The target is olivetolic acid cyclase from Cannabis sativa, an enzyme that helps make the precursor of the cannabinoids, and the binder is a nanobody. The site poses a mixed chemical problem. Greasy side chains and a proline form much of the surface, but acidic, basic and amide groups lie among them. A binder must cover the nonpolar parts without stranding the polar ones, and its three variable loops, CDR1, CDR2 and CDR3, must share the work. Everything below, structures and outcomes alike, was computed from a structural model: the effects are likely, but no experiment has verified them.

Target sequence: MAVKHLIILKFKDEITEAQKEEFFKTYVNLVNIIPAMKDVYWGKDVTQKNKEEGYTHIVEVTFESVETIQDYIIHPAHVGFGDVYRSFWEKLLIFDYTPRK

Starting nanobody sequence: QVQLVEYGGGSVQAGGYLRLSCVASGSTSSILYNGWYRQAPGKERELVASISSSGITYYADSVKGRFTISRDNAKNTVYLQMNSLKPEDTAVYYCAAFVPGSTTGLYWGQGTQVTVSS

Predicted structure:
């Protein structure tokens, strides 16, 4: 069963727009390195209905199963991304679900 | 802007050992991940071992306990120690690097041949 891995994030105030662009370019490139990742999309919150919560961006990744998410989590390319970019975010919200109609 | 060159390939008997080196030049302080991949004739390229910038490692099941990846940051060099070699380890071995801002996957070396005879 396909699983959507959602990452909703707030960047620290000092992170520039150029740094955010590098962050997402680099993250998206993981799809070319980590076989478990099937698709990646990201974007800004366009309606801002919950602006007071502080989250501004979302990433969506598709996996074939919950087990393949673990392969991604432990993959050294993902770990290496985190080693550098963990300091960019203030907080994350992660949600994994199997799409239903 | 990273260039990678592999060294240490060659021919050995089954049960032998080799140590591969991957020397990086250019913008090496930004490398997030290094990997050793291999490709045997008629097969797809596969990840053998990898290491994050903080030293977290991964090994394919086929090489666990036999191969060790390590990195010497002072020399900008990543090593693959290959022990207890088997004929099925015969392949071209490629080193790879993941760099911030890249959109095209990994930077690759030119490869080095490893041949293990029975």
């Amino acid at each position: 069963m396909a699983v959507k891995h959602l990452i909703i994030l707030k960047f620290k105030d000092e992170i520039t727009e150029a740094q955010k662009e590098e962050f997402f370019k680099t993250y998206v490139n993981l799809v070319n390195i980590i076989p478990a990742m099937k698709d990646v999309y990201w974007g800004k919150d366009v309606t801002q209905k919950n602006k007071e919560e502080g989250y501004t961006h979302i990433v969506e990744v598709t996996f074939e199963s919950v087990e393949t998410i673990q392969d991604y989590i432990i993959h050294p390319a993902h770990v290496g991304f985190g080693d550098v970019y963990r300091s960019f975010w203030e907080k994350l919200l992660i949600f994994d679900y199997t799409p239903r109609k | 802007q990273v260039q990678l060159v592999e060294y240490g390939g060659g021919s050995v008997q089954a049960g032998g050992y080799l140590r591969l080196s991957c020397v990086a030049s250019g913008s090496t302080s930004s490398i997030l991940y290094n990997g050793w991949y291999r490709q045997a004739p008629g097969k797809e390229r596969e990840l053998v071992a990898s290491i994050s910038s903080s030293g977290i490692t991964y090994y394919a099941d086929s090489v666990k306990g036999r191969f060790t990846i390590s990195r010497d940051n002072a020399k900008n060099t990543v090593y693959l120690q290959m022990n207890s070699l088997k004929p099925e380890d015969t392949a071209v071995y490629y080193c790879a690097a993941f760099v911030p801002g890249s959109t095209t996957g990994l930077y690759w070396g030119q490869g080095t041949q490893v041949t293990v005879s029975s």

Residues are numbered sequentially along each chain, not by an antibody scheme. In the starting model, the binder's CDR1 residues Leu32 and Tyr33 lay on the target's Gly80, Val84, Pro76 and Ala77. Its CDR2 serines, Ser52, Ser53 and Ser54, hydrogen-bonded to the target's Asp83, while Ile56 covered Val79 and Tyr58 covered Pro76. In CDR3, Phe98 filled a pocket lined by the target's Thr26, Leu30, Ile33 and Ala77, and the backbone of several neighbors hydrogen-bonded to the target's Thr26 and Asn29. This design was the first reference.

**Step 1: Y58F + G105A**

The first pair of mutations changed Tyr58 in CDR2 and Gly105 in CDR3. Together they were predicted to be strongly deleterious, so the reference stayed as it was. Tyr58 had packed against the target's Pro76, and the backbone of Gly105 had hydrogen-bonded to the target's Asn29. For the double mutant the model found no reliable placement, so neither contact could be followed. The added methyl group at 105 may have crowded a tight part of the loop, but the pair was not separated.

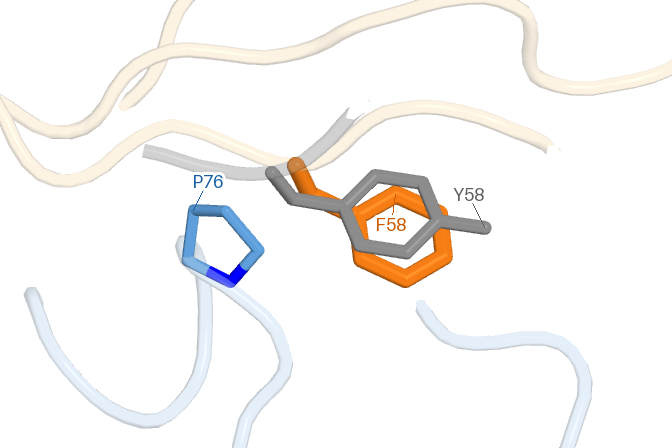
The Y58F mutation beside the target's Pro76, with the old side chain in gray, the new one in orange and the target residue in blue. Only one of the repeated predictions is pictured each time, with dashes for its possible hydrogen bonds; the text follows the consensus of the predictions, so the two can differ.

**Step 2: S54E + S102G**

Here Ser54 in CDR2 became glutamate and Ser102 in CDR3 became glycine. The pair was predicted to weaken binding, and the reference was kept. Ser54 had hydrogen-bonded to the target's Asp83. Glu54 formed a salt bridge with the target's Arg86, yet it also placed a negative charge close to Asp83, and that repulsion probably offset the gain. Gly102 kept its backbone hydrogen bond to Asn29, but the hydrogen bond from the binder's Ser53 to Asp83 disappeared.

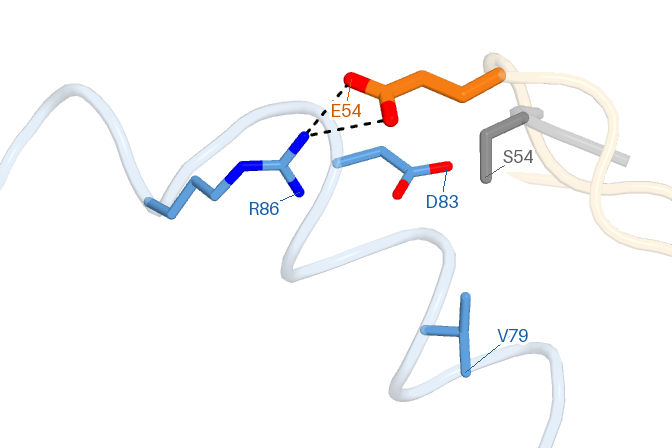
The S54E mutation with the target's Val79, Asp83 and Arg86.

**Step 3: S53Q + I56K**

Both mutations fell in CDR2: Ser53 became glutamine and Ile56 became lysine. Predicted affinity was higher, and the double mutant became the new reference. Ile56 had packed on the target's Val79; Lys56 instead formed a salt bridge with the target's Asp83. Opposite charges attract, which plausibly helped. Gln53 gave up the serine's hydrogen bond to Asp83 and made only light contact there and with Val84, so its own share is unclear. Elsewhere, the binder's framework residue Leu47 now touched Pro76.

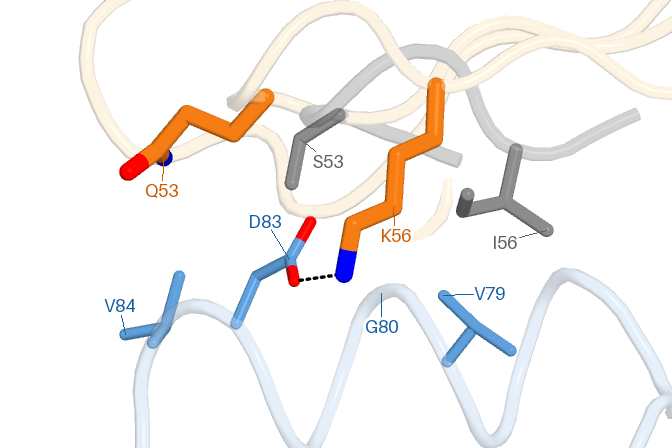
The S53Q and I56K mutations with the target's Val79, Gly80, Asp83 and Val84.

**Step 4: G101D**

This single mutation replaced Gly101, in the middle of CDR3, with aspartate. It was expected to hurt badly, and the reference did not change. The backbone of Gly101 had hydrogen-bonded to the target's Thr26. Asp101 lost that bond and made only slight contact with the target's Lys25. The damage spread: the salt bridge from the binder's Lys56 to Asp83 vanished, as did backbone hydrogen bonds from Thr103 and Thr104. Glycine has no side chain, so adding one here may have forced the loop out of place.

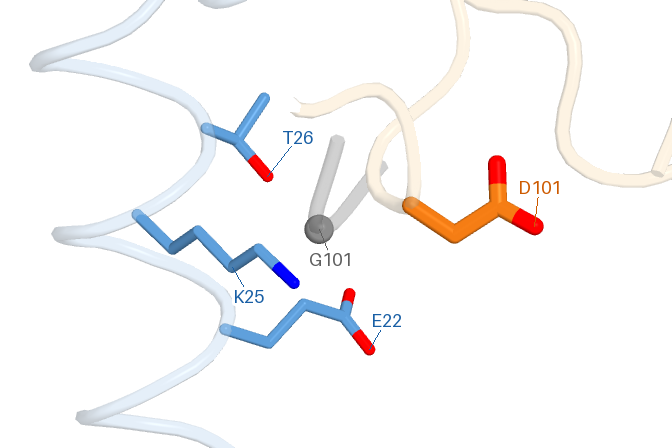
The G101D mutation with the target's Glu22, Lys25 and Thr26.

**Step 5: K56N + Y58V + G101E**

Two CDR2 residues, Lys56 and Tyr58, and Gly101 of CDR3 were changed together. The triple mutant was predicted to be far weaker, and the reference was retained. The binder settled in a different pose. Asn56 hydrogen-bonded to the target's Ser87 and packed on Phe88, in place of the lysine's salt bridge with Asp83. Val58 moved from Pro76 to Ser87, and Glu101 found no lasting partner. With the whole pose shifted, the loss cannot be assigned to any one mutation.

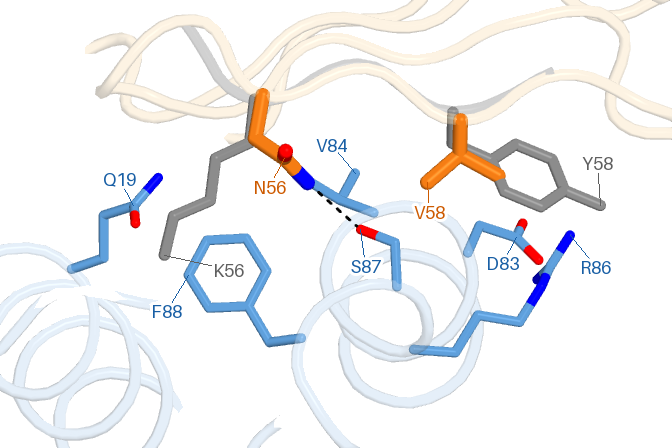
The K56N and Y58V mutations, with the old binder laid onto the new pose, and the target's Gln19, Asp83, Val84, Arg86, Ser87 and Phe88.

**Step 6: S54A + Y58S + L106F**

These mutations trimmed Ser54 and Tyr58 in CDR2 and exchanged Leu106 in CDR3 for phenylalanine. The combination was predicted to be highly deleterious; the reference stood. In the reference, Ser54 hydrogen-bonded to the target's Asp83, Tyr58 covered Pro76, and Leu106 lay against Ile33. The variant had no dependable predicted pose. Alanine cannot make the serine's side-chain hydrogen bond, and serine covers less surface than tyrosine, so lost contact is a likely contributor, though no single change was isolated.

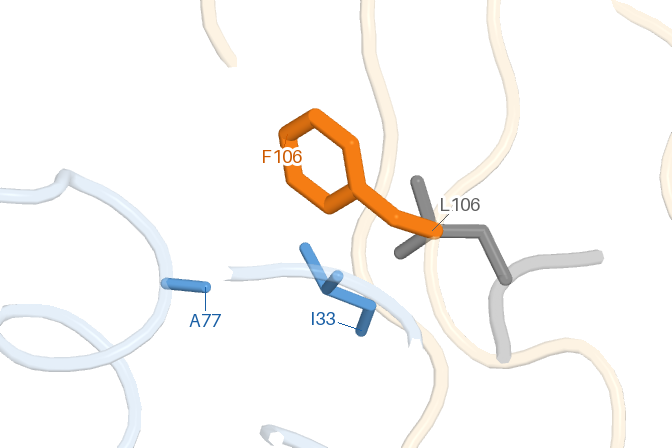
The L106F mutation with the target's Ile33 and Ala77.

**Step 7: S54H**

Ser54 in CDR2 was changed again, this time alone and to histidine. The effect was predicted to be neutral, and the reference was left unchanged. His54 exchanged the serine's hydrogen bond to the target's Asp83 for packing against the same residue. One hydrogen bond from the binder's Ser102 to Asn29 was also lost. The larger ring may have made up in surface contact what it gave up in hydrogen bonding.

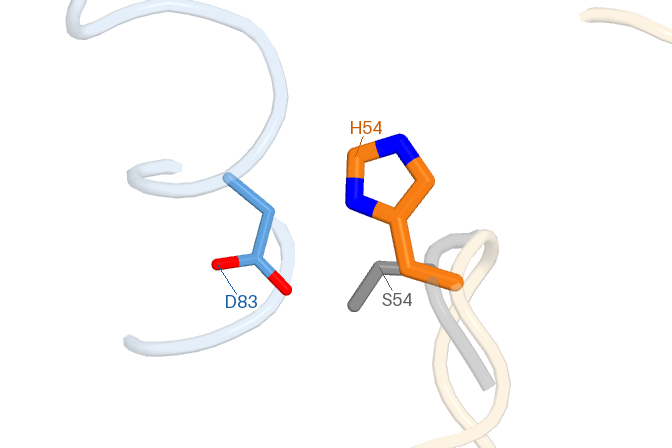
The S54H mutation with the target's Asp83.

**Step 8: P100R + G101Y + S102G**

Three consecutive CDR3 residues were replaced. Binding was predicted to weaken, so the reference carried on. The contacts alone would suggest otherwise. Arg100 kept the proline's packing on the target's Glu22 and added a salt bridge to it. Tyr101 kept the backbone hydrogen bond to Thr26 and spread over Glu21, Glu22 and Lys25, and Gly102 kept its backbone bond to Asn29. The contacts do not explain the loss; one possibility is that replacing Gly101 and creating a new glycine beside it strained the loop.

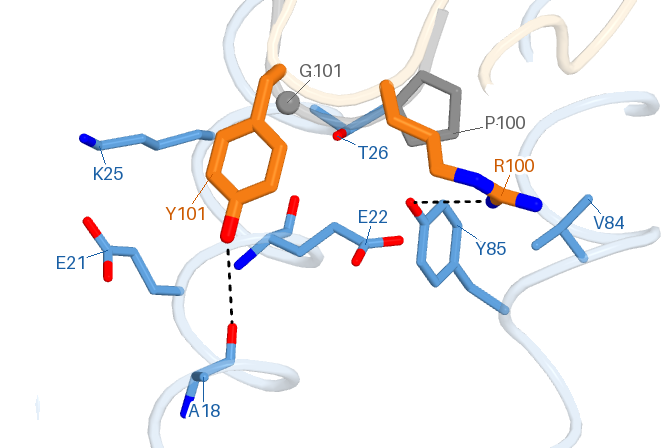
The P100R and G101Y mutations with the target's Ala18, Glu21, Glu22, Lys25, Thr26, Val84 and Tyr85.

**Step 9: L32I + P100R + T104D**

This set changed Leu32 in CDR1 and Pro100 and Thr104 in CDR3. It was predicted to be beneficial, and the triple mutant became the reference. Ile32 still packed on the target's Val84, touching Gly80 rather than Tyr85. Arg100 reached beyond Glu22, the proline's only partner, to Val84 and Tyr85. Asp104 kept the backbone hydrogen bond to Asn29. Arginine's longer side chain probably helped by covering more of the target, but the three contributions were not separated.

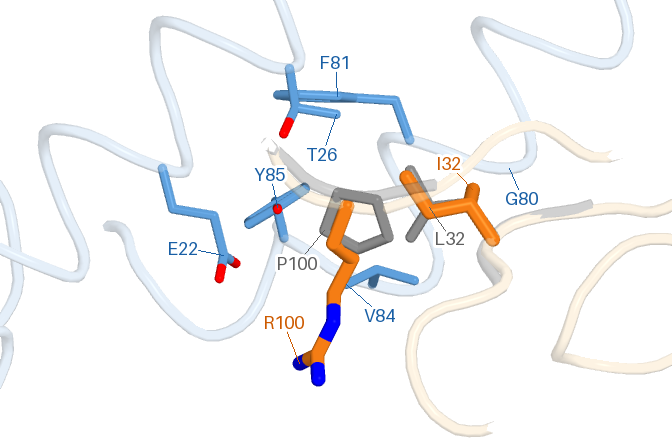
The L32I and P100R mutations with the target's Glu22, Thr26, Gly80, Phe81, Val84 and Tyr85.

**Step 10: Y33F + F98R + L106K**

Tyr33 in CDR1 and two CDR3 residues, Phe98 and Leu106, were mutated together. The result was predicted to be much worse, and the reference held its place. Tyr33 had covered the target's Pro76 and Ala77, Phe98 had packed among Thr26, Leu30, Ile33 and Ala77, and Leu106 had rested on Ile33. The model gave no trustworthy pose for the variant. Two positive charges had replaced nonpolar side chains facing a largely greasy patch, a likely source of trouble.

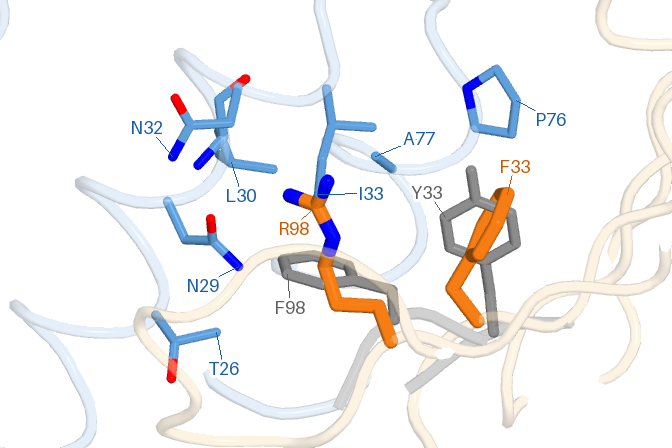
The Y33F and F98R mutations, with the variant laid onto the earlier design's pose, and the target's Thr26, Asn29, Leu30, Asn32, Ile33, Pro76 and Ala77.

**Step 11: I32N + S54T**

Ile32 in CDR1 became asparagine, and Ser54 in CDR2 became threonine. Predicted affinity was far lower, and the reference was not replaced. Thr54 kept both the hydrogen bond to the target's Asp83 and the packing against it. Asn32 still touched Val84 but no longer Gly80. A polar amide is a poorer match than isoleucine for a nonpolar valine, which may account for some of the loss, though so small a change in contacts hardly explains its size.

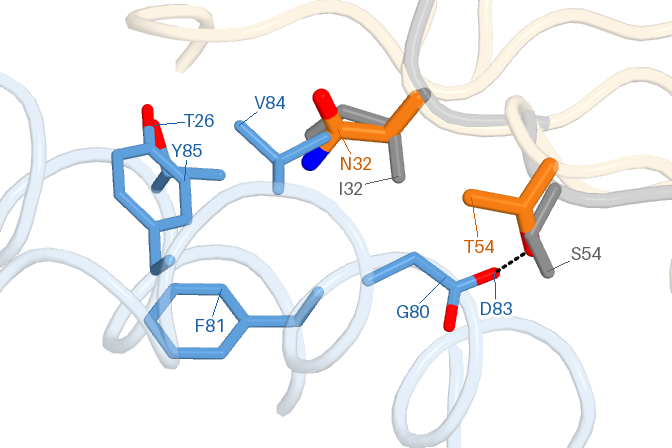
The I32N and S54T mutations with the target's Thr26, Gly80, Phe81, Asp83, Val84 and Tyr85.

**Step 12: Y33L**

A single CDR1 mutation turned Tyr33 into leucine. It was predicted to strengthen binding, and it was carried forward in a new reference. Tyr33 had packed on the target's Pro76 and Ala77, and Leu33 packed on the same two residues. The listed contacts therefore do not show where the gain came from. Leucine is at least compatible with this nonpolar surface, and because nothing else changed, the predicted benefit belongs to this mutation.

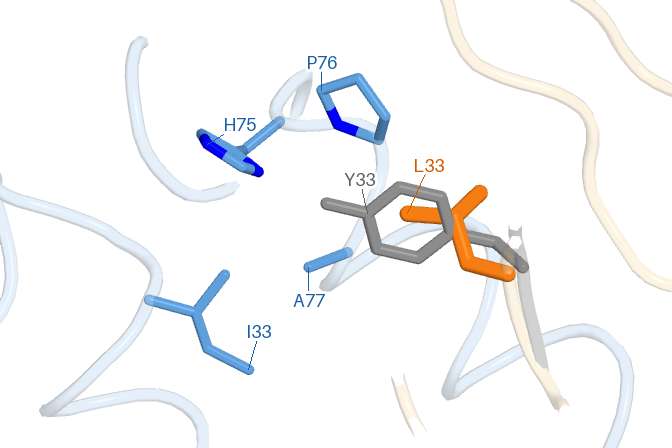
The Y33L mutation with the target's Ile33, His75, Pro76 and Ala77.

**Step 13: Q53W + S54N + F98S**

Gln53 and Ser54 in CDR2 were changed along with Phe98 in CDR3. The trio was expected to hurt binding, and the reference remained. Trp53 still packed on the target's Val84, and Asn54 still hydrogen-bonded to Asp83. Ser98, by contrast, lost the phenylalanine's packing on Thr26, Leu30 and Ala77 and only grazed Ile33. Small, polar serine cannot fill the space of an aromatic ring, which probably mattered. Hydrogen bonds from the binder's Ser52 to Asp83 and from Ser102 to Asn29 were lost as well.

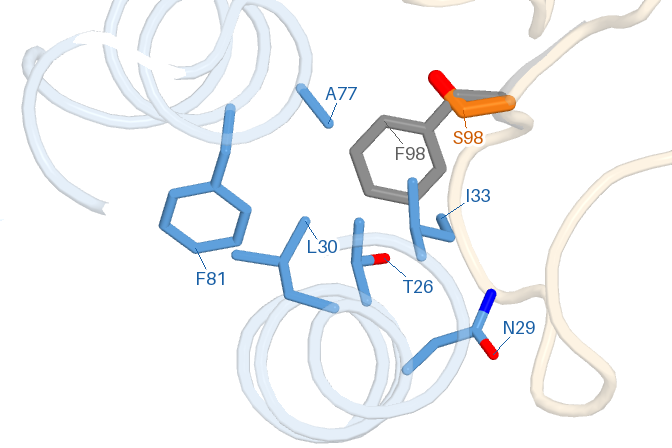
The F98S mutation with the target's Thr26, Asn29, Leu30, Ile33, Ala77 and Phe81.

**Step 14: S52D + T103I + D104N**

This step altered Ser52 in CDR2 and the adjacent Thr103 and Asp104 in CDR3. The prediction was strongly unfavorable, and the reference was unchanged. Ser52 had hydrogen-bonded to the target's Asp83; Thr103 had packed on Lys25 and made a backbone hydrogen bond to Asn32; the backbone of Asp104 had bonded to Asn29. No pose of the variant could be trusted. Asp52 would bring a negative charge toward Asp83, so repulsion is one plausible factor among the three changes.

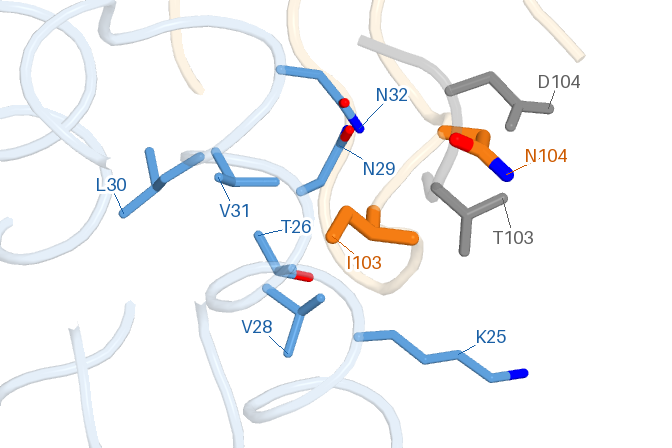
The T103I and D104N mutations, with the variant laid onto the earlier design's pose, and the target's Lys25, Thr26, Val28, Asn29, Leu30, Val31 and Asn32.

**Step 15: S50Y + K56M + Y58W**

All three mutations lay in CDR2. Together they were predicted to be severely deleterious, leaving the reference in place. Tyr50 packed on the target's Pro76, which Ser50 had scarcely reached, but Trp58 lost the hold that Tyr58 had there. Met56 packed on Val79, giving up the lysine's salt bridge with Asp83. An uncharged methionine cannot replace that charge pairing, a probable part of the loss. Backbone hydrogen bonds from the binder's Thr103 and Asp104 also disappeared.

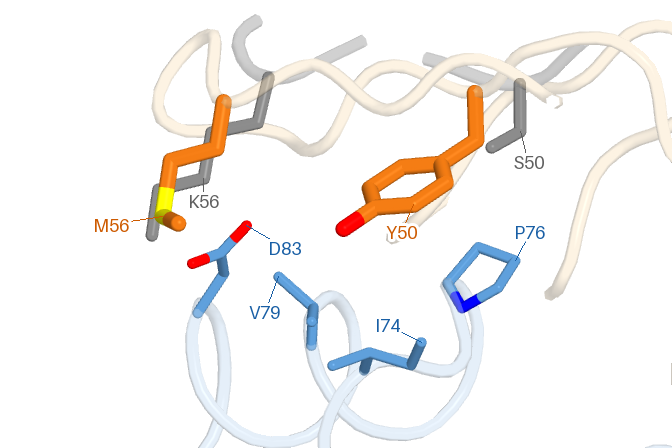
The S50Y and K56M mutations with the target's Ile74, Pro76, Val79 and Asp83.

**Step 16: S54M + Y58I + T103I**

Ser54 and Tyr58 in CDR2 and Thr103 in CDR3 all gave way to nonpolar side chains. Predicted affinity was lower, and the reference stayed. Met54 packed on the target's Asp83 but lost the serine's hydrogen bond. Ile58 still covered Pro76. Ile103 kept its backbone hydrogen bond to Asn32 but no longer packed on Lys25. Greasy side chains are poor partners for charged ones, which may explain part of the decline.

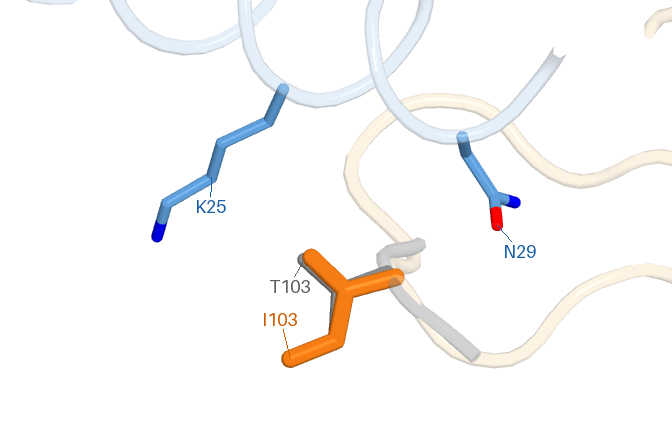
The T103I mutation with the target's Lys25 and Asn29.

**Step 17: V99S + R100Y + G105S**

Three CDR3 residues, Val99, Arg100 and Gly105, were replaced. The prediction was a large loss of binding, and the reference was kept. Arg100 had packed on the target's Glu22, Val84 and Tyr85, and the backbone of Gly105 had hydrogen-bonded to Asn29; Val99 had made little contact. The model offered no firm pose for the variant. Tyrosine lacks arginine's positive charge near Glu22, which may have contributed, but the mutations cannot be told apart.

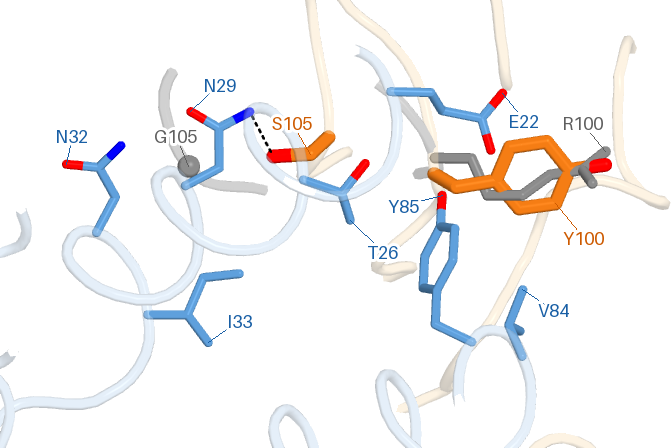
The R100Y and G105S mutations with the target's Glu22, Thr26, Asn29, Asn32, Ile33, Val84 and Tyr85.

**Step 18: G101T + T103I + L106K**

The last set also lay entirely in CDR3. It was predicted to be strongly deleterious, and the reference did not change. Gly101 had supplied the backbone hydrogen bond to the target's Thr26, Thr103 had packed on Lys25, and Leu106 had covered Ile33. No convincing pose emerged for the variant. Lysine's charge is a poor match for nonpolar Ile33, a likely but unisolated factor.

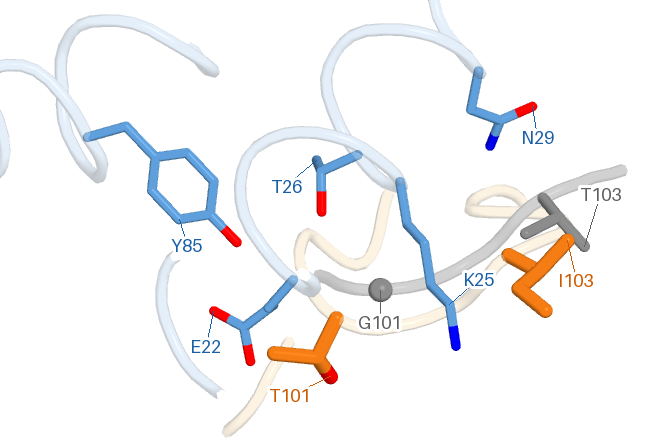
The G101T and T103I mutations, with the variant laid onto the earlier design's pose, and the target's Glu22, Lys25, Thr26, Asn29 and Tyr85.

**What this target wants from a binder**

The best design overall was the reference set at step 12. It carried L32I, Y33L, S53Q, I56K, P100R and T104D, and its predicted affinity was far higher than that of the starting nanobody.

Final nanobody sequence: QVQLVEYGGGSVQAGGYLRLSCVASGSTSSIILNGWYRQAPGKERELVASISQSGKTYYADSVKGRFTISRDNAKNTVYLQMNSLKPEDTAVYYCAAFVRGSTDGLYWGQGTQVTVSS

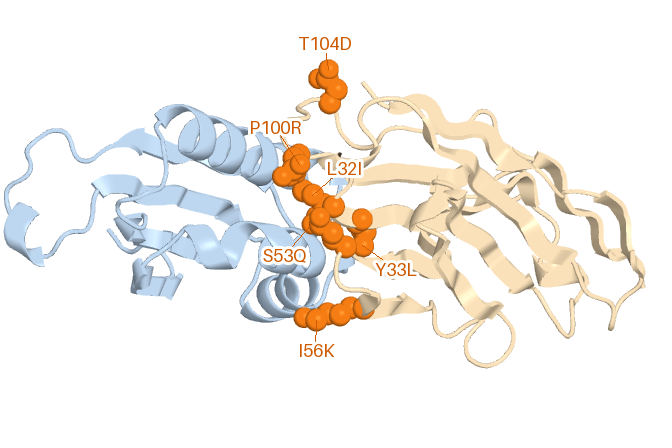
The whole final complex, with the target in pale blue, the binder in pale orange and the side chains that differ from the start as orange spheres.

The predictions favor a nonpolar core. Phe98 reached the target's Leu30, Ile33 and Ala77, and the sets that put arginine or serine there fared worse. Leu106 covered Ile33, and sets with lysine or phenylalanine in its place also did worse. At position 33, leucine was better than tyrosine in a direct test. Isoleucine at 32 suited Val84 within a successful set, whereas asparagine appeared in a failing one. Tyr58 covered Pro76, and no set that replaced it succeeded.

Around the target's Asp83, the predictions favor a positive charge and small hydrogen-bonding groups. Lys56 supplied the charge, and the sets that removed it lost heavily. Ser52 and Ser54 supplied hydrogen bonds. Histidine at 54 was tolerated, but added acids near Asp83, at 52 or 54, are best avoided. Arg100 is favored beside Glu22, Val84 and Tyr85, with some doubt, since it appeared in both a better and a worse set.

CDR3 also has to keep its shape, because its backbone bonded to the target's Thr26, Asn29 and Asn32. Gly101 is the clearest case: aspartate alone was very harmful, and no set with another residue there did well. Gly105 and Thr103 also look best left alone, though their replacements were tested only in company.